# Reshaping a minibinder against a MerR-type protein

The target was an HTH merR-type domain-containing protein from the Terrabacteria group.

Target sequence: MLKIRDFARLAEVSMTTLRYYDEIGLLKPIQVDPETGYRFYSMDQLPSLHRILAFKELGLGLTQIVEILNDGIAPEAVHEMLRLRQAQLQQQIQAEQE

Starting binder sequence: SEKEIIKKFIIILLEFLIDILENGEKLSIEELSKLHDKIQKFQEEVLPKIKSKSDQISLIRAFRFLFDLIAELKEKKEKAQ

Backbone model:
């Protein structure tokens, strides 16, 4: 079990980012101390966090990332979101060239 | 501009990701290794062209994600043997 500061350091993100992800339900700590409210994370959560960060770097919004990680989203819907992002980027490149 | 180049690289990274998600379960361990090598070659071409450190870090994270997906698929196939 890792305190939020240690997990943030290991994952190379800010504690503020982790608190925000907890607030919006994107990545929850594995335990919150009932007396202090202190957040604890597991090393096992690193793959999930890395996936979130990768989607963010590919330009998906946090709402889309929540949808992709939500149980029950169809794989076809994920593929369509990614194809739409590709089309958006291509359109932006074309607009910049004019 | 560097931002336009980064967008072109992200388009290619998205194509790799879609390919892995659509076809990765069907690929052999050897085919997955060839895909890994193809992505690694692309990374080696791309990262030196990016001057911004923050943009380099962003791209490294995206590449790491693709490599992790391929590694997971290879491990799953090795255990099924």
């Amino acid at each position: 079990m890792l305190k939020i500061r240690d997990f943030a350091r290991l994952a190379e993100v800010s504690m503020t980012t982790l608190r925000y992800y907890d607030e919006i339900g994107l990545l929850k700590p594995i335990q919150v101390d009932p007396e202090t409210g202190y957040r604890f994370y597991s090393m096992d959560q690193l793959p999930s966090l890395h996936r979130i960060l990768a989607f963010k770097e590919l330009g998906l919004g946090l709402t889309q990332i929540v949808e992709i990680l939500n149980d029950g989203i169809a794989p076809e819907a994920v593929h369509e979101m990614l194809r739409l992002r590709q089309a958006q980027l291509q359109q932006q490149i074309q607009a910049e060239q004019e | 501009s560097e931002k336009e180049i980064i967008k072109k690289f992200i388009i290619i990274l998205l194509e790799f990701l879609i390919d892995i998600l659509e076809n990765g379960e069907k690929l052999s361990i050897e085919e997955l290794s060839k895909l890994h090598d193809k992505i690694q070659k692309f990374q080696e071409e791309v990262l030196p062209k990016i001057k911004s450190k923050s943009d380099q870090i962003s791209l490294i994270r995206a590449f790491r994600f693709l490599f992790d997906l391929i590694a997971e698929l290879k491990e799953k196939k090795e255990k099924a043997q």

All structures and binding effects here were computed, and however plausible, none was measured.

## Along the binder's first helix

The first candidate put asparagine in place of Leu14, and predicted affinity decreased sharply. The leucine had rested against the target's Leu58, Arg85 and Gln86, whereas the variant could not be placed reliably. A small polar amide probably made a poor substitute for that hydrophobic surface.

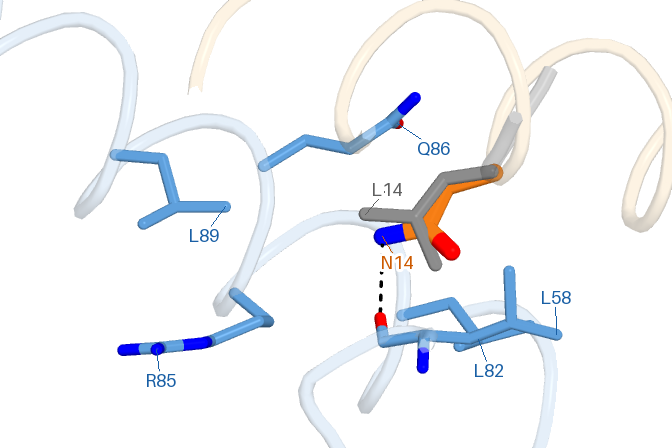
Asparagine (orange) in place of Leu14 (gray), with the target's Leu58, Leu82, Arg85 and Gln86 in blue. In every panel, a dashed line is a polar contact in that particular model; some don't hold up in repeat predictions, and the text doesn't count them.

Phenylalanine in place of Leu13, isoleucine in place of Leu17 and glutamate in place of Ile18 were together computed to be very unfavorable. Leu13 had only grazed the target's Leu58, but Leu17 and Ile18 had both covered its Leu82, with Ile18 also meeting Arg83. No dependable complex emerged. Burying a charge at 18 was a plausible cause, though not an isolated one.

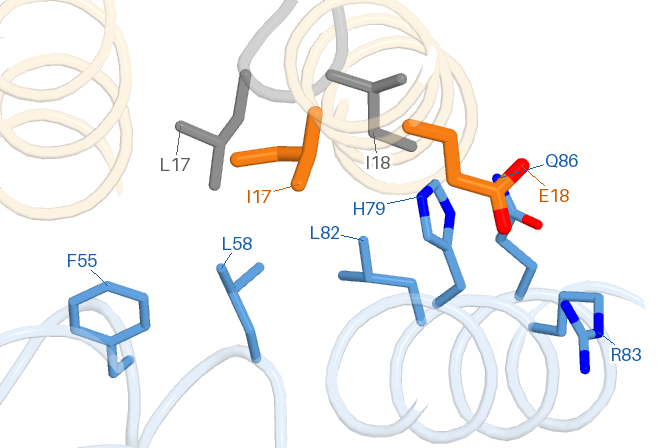
Glutamate in place of Ile18 and isoleucine in place of Leu17, near the target's Leu82 and Arg83.

With threonine in place of Glu4, the binder was predicted to bind more tightly. The glutamate had hydrogen-bonded to the target's Gln97 but sat near the like charge of its Glu96. Threonine kept a contact with the target's Ile93 and hydrogen-bonded to Glu96, apparently turning repulsion into attraction. This candidate became the parent, the design on which further swaps were made.

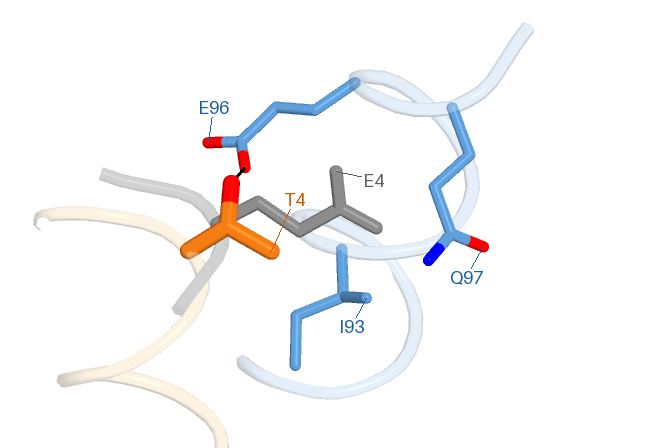
Threonine in place of Glu4, beside the target's Ile93, Glu96 and Gln97.

## The third helix and the neighboring hydrophobic patch

Asparagine in place of Arg64 left predicted affinity essentially unchanged. The arginine had merely brushed the target's His50, so there was little to lose. Asparagine found no lasting partner, and the binder's Lys7 no longer lay against the target's Gln92. The parent was kept.

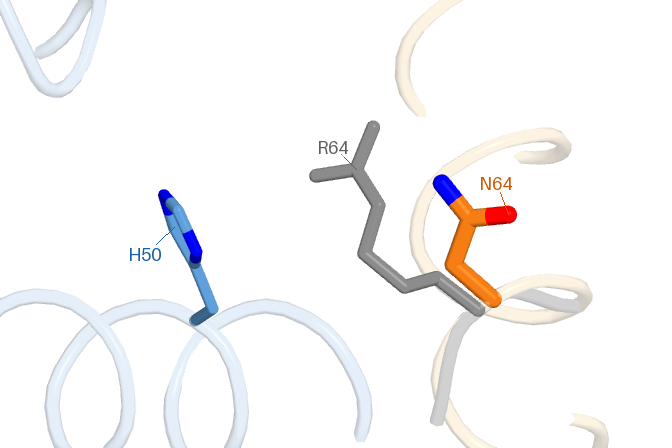
Asparagine in place of Arg64, near the target's His50.

The next candidate, with isoleucine in place of Leu14, lysine in place of Leu17 and leucine in place of Phe65, was predicted to bind more weakly. Ile14 added the target's Leu82 to its contacts, but Lys17 only skimmed that residue and the nonpolar surface nearby. Leu65 shifted from the target's Arg51 and Phe55 to His50 and Leu53, keeping Ala54. A charge on a greasy patch may have been costly, but the swaps could not be judged separately.

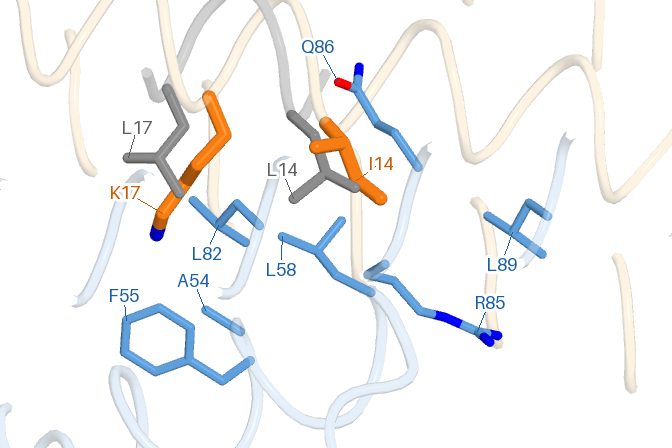
Isoleucine in place of Leu14 and lysine in place of Leu17, with the target's Ala54, Phe55, Leu58 and Leu82.

Leucine in place of Arg64 was computed to be neutral and was not adopted. The faint touch on the target's His50 disappeared, again suggesting that this position contributed little in this parent.

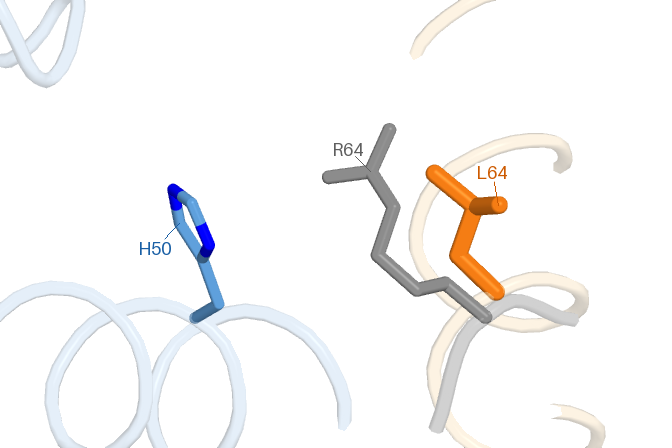
Leucine in place of Arg64, near the target's His50.

Alanine in place of Ser58 was expected neither to help nor to hurt, so serine stayed. Alanine still leaned on the target's Glu57 but could not hydrogen-bond to it. That bond seemed dispensable, perhaps because water could satisfy the glutamate equally well.

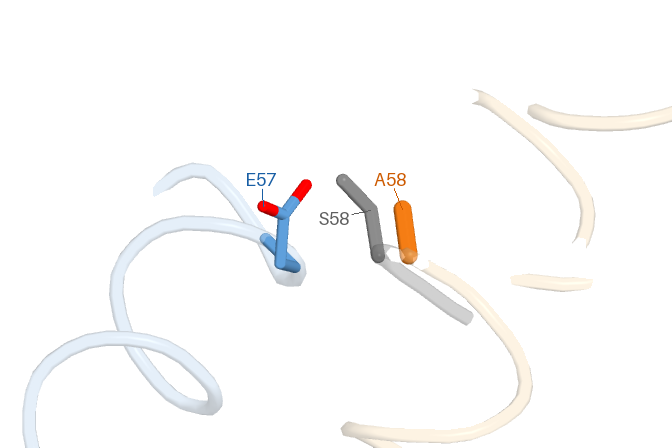
Alanine in place of Ser58, beside the target's Glu57.

## Around the target's Leu58, His79 and Leu82

Lysine in place of Leu14 made the binder far less likely to bind, by the model. The leucine's contacts gave way to an uncertain arrangement. Lysine would have brought a positive charge near the target's Leu58 and Arg85, probably an unwelcome setting for it.

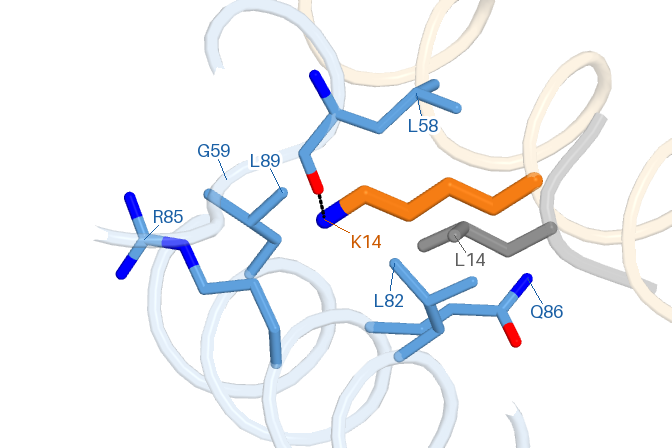
Lysine in place of Leu14, with the target's Leu58, Leu82, Arg85 and Gln86.

Predicted affinity increased with isoleucine in place of Leu14 and lysine in place of Glu22. Ile14 retained the leucine's partners and also reached the target's Leu82. Lys22 stayed against the target's His79 but gave up the glutamate's salt bridge with its Arg83. Fuller hydrophobic contact may have accounted for the gain, although neither swap was tested alone. Both entered the new parent.

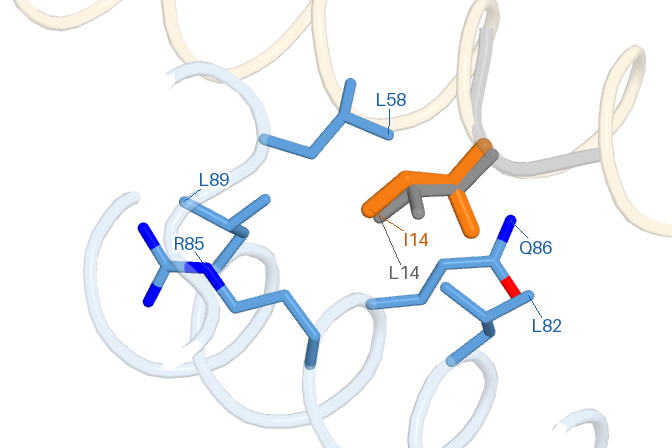
Isoleucine in place of Leu14, among the target's Leu58, Leu82, Arg85 and Gln86.

## The third helix, near the target's Leu53 and Glu57

Aspartate in place of Lys22, together with phenylalanine in place of Arg61, was expected to hurt badly. Asp22 hydrogen-bonded to the target's His79, where lysine had simply rested. Phe61 kept the arginine's contact with the target's Leu53 and added His50. These contacts did not explain the loss.

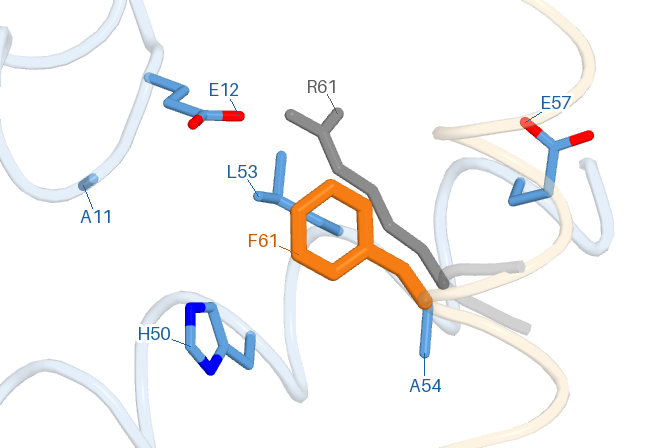
Phenylalanine in place of Arg61, near the target's Glu12, His50, Leu53 and Glu57.

Arginine in place of Ile60 made no appreciable difference to predicted affinity. Neither side chain engaged the target consistently, and the parent stood.

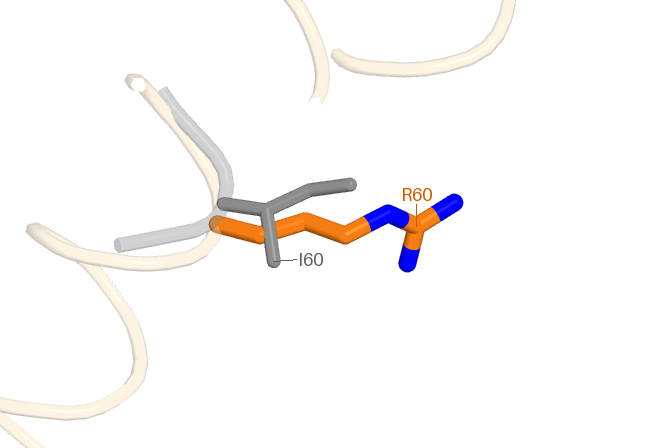
Arginine in place of Ile60, with no target residue close enough to draw.

A candidate carrying asparagine in place of Ile10, glutamine in place of Arg61 and isoleucine in place of Glu72 was predicted to bind much more weakly. Ile10 had sat snugly against the target's Leu58 and Leu89, which asparagine scarcely reached. Gln61 moved from the target's Leu53 to Arg51, and Ile72 came just within reach of its Leu69. Elsewhere, the binder's Leu21 met the target's Ala74, and Ser58 lost its hydrogen bond. Poorer hydrophobic cover at 10 was one likely contributor.

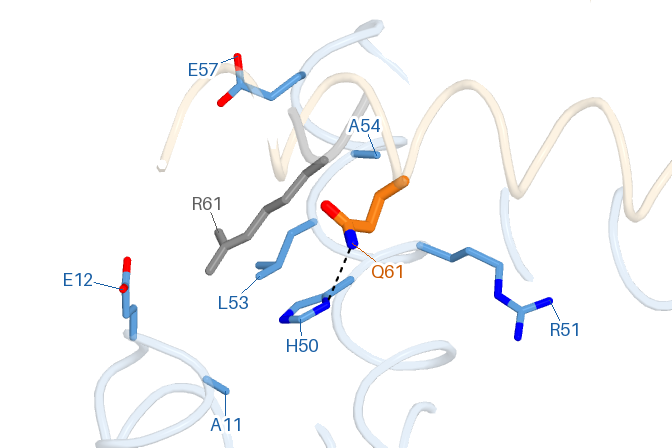
Glutamine in place of Arg61, with the target's Arg51, Leu53 and Glu57.

Alanine in place of Ser58, retried on this parent, was again computed to be neutral and was set aside. As before, contact with the target's Glu57 survived without the hydrogen bond.

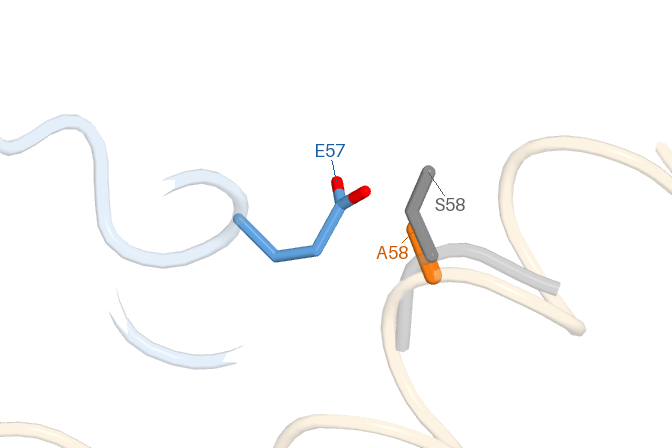
Alanine in place of Ser58, next to the target's Glu57.

## The target's helix from Val78 to Gln86

Aspartate in place of Ile18 caused a steep decrease in predicted affinity. Isoleucine had lain across the target's Leu82 and Arg83, and the model found no convincing fit without it. Even beside an arginine, this spot appeared to need nonpolar bulk more than an opposite charge.

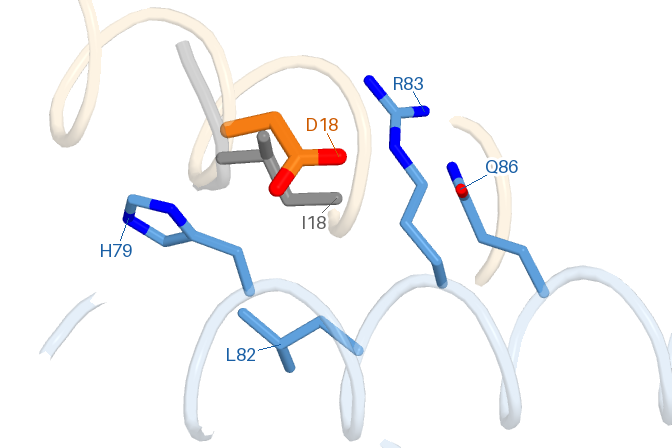
Aspartate in place of Ile18, overlaid on the parent's pose near the target's Leu82 and Arg83.

Threonine in place of Ile14 and serine in place of Glu15 were jointly computed to be unfavorable. Thr14 held on to the target's Leu82 and Gln86 but lost Leu58 and Arg85. Ser15 preserved the hydrogen bond to the target's Gln86 but not the salt bridge with its Arg83. Either loss could have mattered.

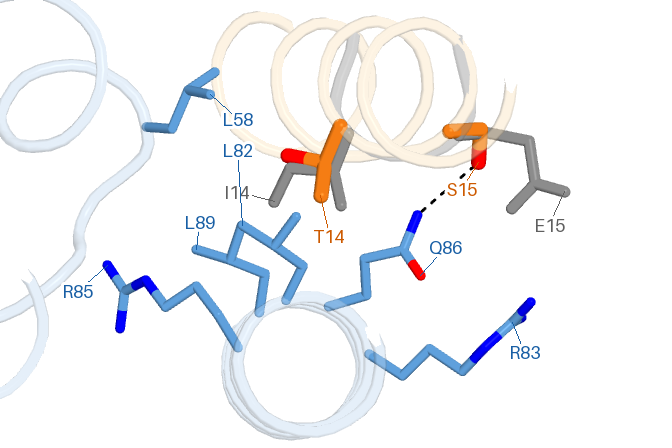
Threonine in place of Ile14 and serine in place of Glu15, with the target's Leu58, Leu82, Arg83 and Gln86.

## Around the target's His50 and His79

With phenylalanine in place of Leu21 and isoleucine in place of Phe65, the binder was less likely to bind, by the model. Phe21 pressed against the target's Val78 and Leu82, which leucine had only skirted, while Ile65 kept the contacts with its Arg51, Ala54 and Phe55. Nothing in these contacts accounted for the decline.

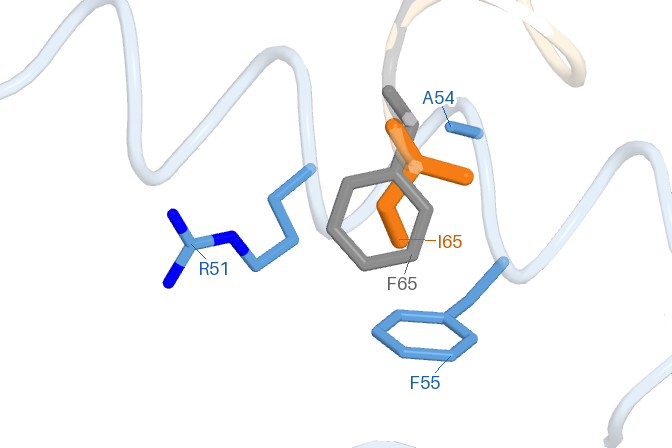
Isoleucine in place of Phe65, facing the target's Arg51, Ala54 and Phe55.

Glutamate in place of Leu21, histidine in place of Arg61 and histidine in place of Phe65 gave a candidate predicted to bind far more tightly. Glu21 turned a glancing contact with the target's His79 into a hydrogen bond. His61 stayed on the target's Leu53 and hydrogen-bonded to the backbone of its Ala11 and Glu12. His65 traded the target's Phe55 for His50, keeping Arg51 and Ala54.

Other binder residues adjusted too. Ile18 reached the target's His79, Ala62 met its Ala54 and Arg64 formed a salt bridge with its Glu12, while Ser58 lost its hydrogen bond. Histidine offers both a flat ring and hydrogen bonding, which may have suited this partly polar surface, but the credit belonged to the swaps as a set. All three were carried forward.

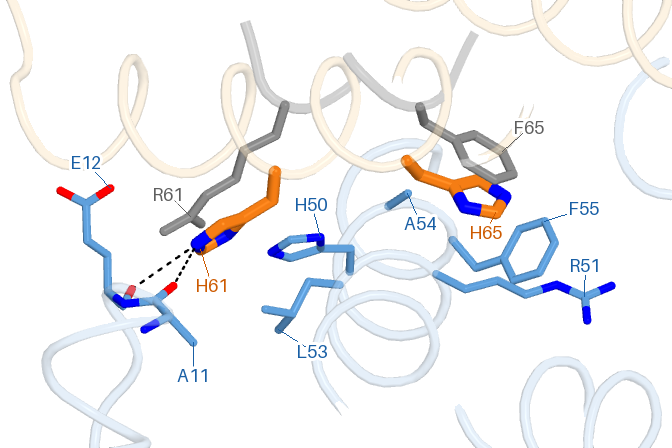
Histidines in place of Arg61 and Phe65, with the target's Ala11, Glu12, His50, Arg51, Leu53 and Ala54.

Threonine in place of Ile18, aspartate in place of Lys22 and asparagine in place of Ser58 were expected to hurt severely. In the parent, Ile18 had spanned the target's His79, Leu82 and Arg83, Lys22 had adjoined its His79, and Ser58 had touched its Glu57. The variant yielded no trustworthy complex. A polar residue at 18 was again a suspect, although Asp22 had also appeared in an earlier large predicted loss.

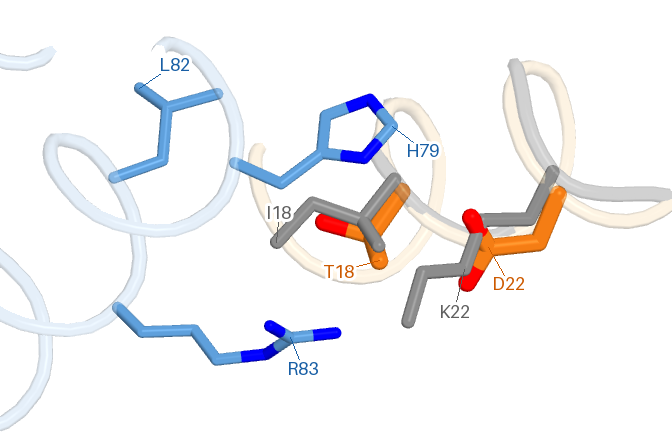
Threonine in place of Ile18 and aspartate in place of Lys22, overlaid on the parent's pose near the target's His79, Leu82 and Arg83.

## The whole interface

The best design combined Thr4, Ile14, Glu21, Lys22, His61 and His65. It was predicted to bind far more tightly than the starting binder, and its interface was modelled with confidence.

Final binder sequence: SEKTIIKKFIIILIEFLIDIEKNGEKLSIEELSKLHDKIQKFQEEVLPKIKSKSDQISLIHAFRHLFDLIAELKEKKEKAQ

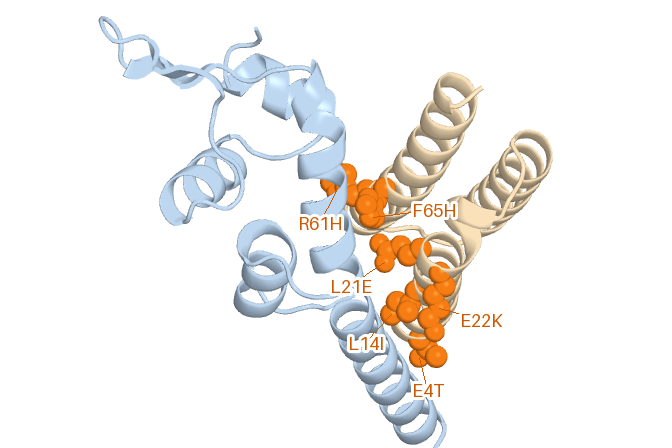
The final complex, with the target pale blue, the binder pale orange and side chains that differ from the start as orange spheres.

The predictions favored a hydrophobic stripe at binder positions 10, 14, 17 and 18, covering the target's Leu58, Leu82 and Leu89. The evidence was clearest at 14 and 18, where single polar or charged swaps were computed to be very unfavorable. At 10 and 17, it came only from combined swaps.

Around that stripe, the predictions favored polar partners: threonine at 4 for the target's Glu96 and, as a set, glutamate at 21 for its His79 with histidines at 61 and 65 for the surface around its Glu12, His50 and Leu53. Positions 58, 60 and 64 tolerated the single swaps tried, although Arg64 later gained a salt bridge. The main things to avoid were polarity within the stripe, an acid at 4 facing the target's Glu96 and, less certainly, aspartate at 22.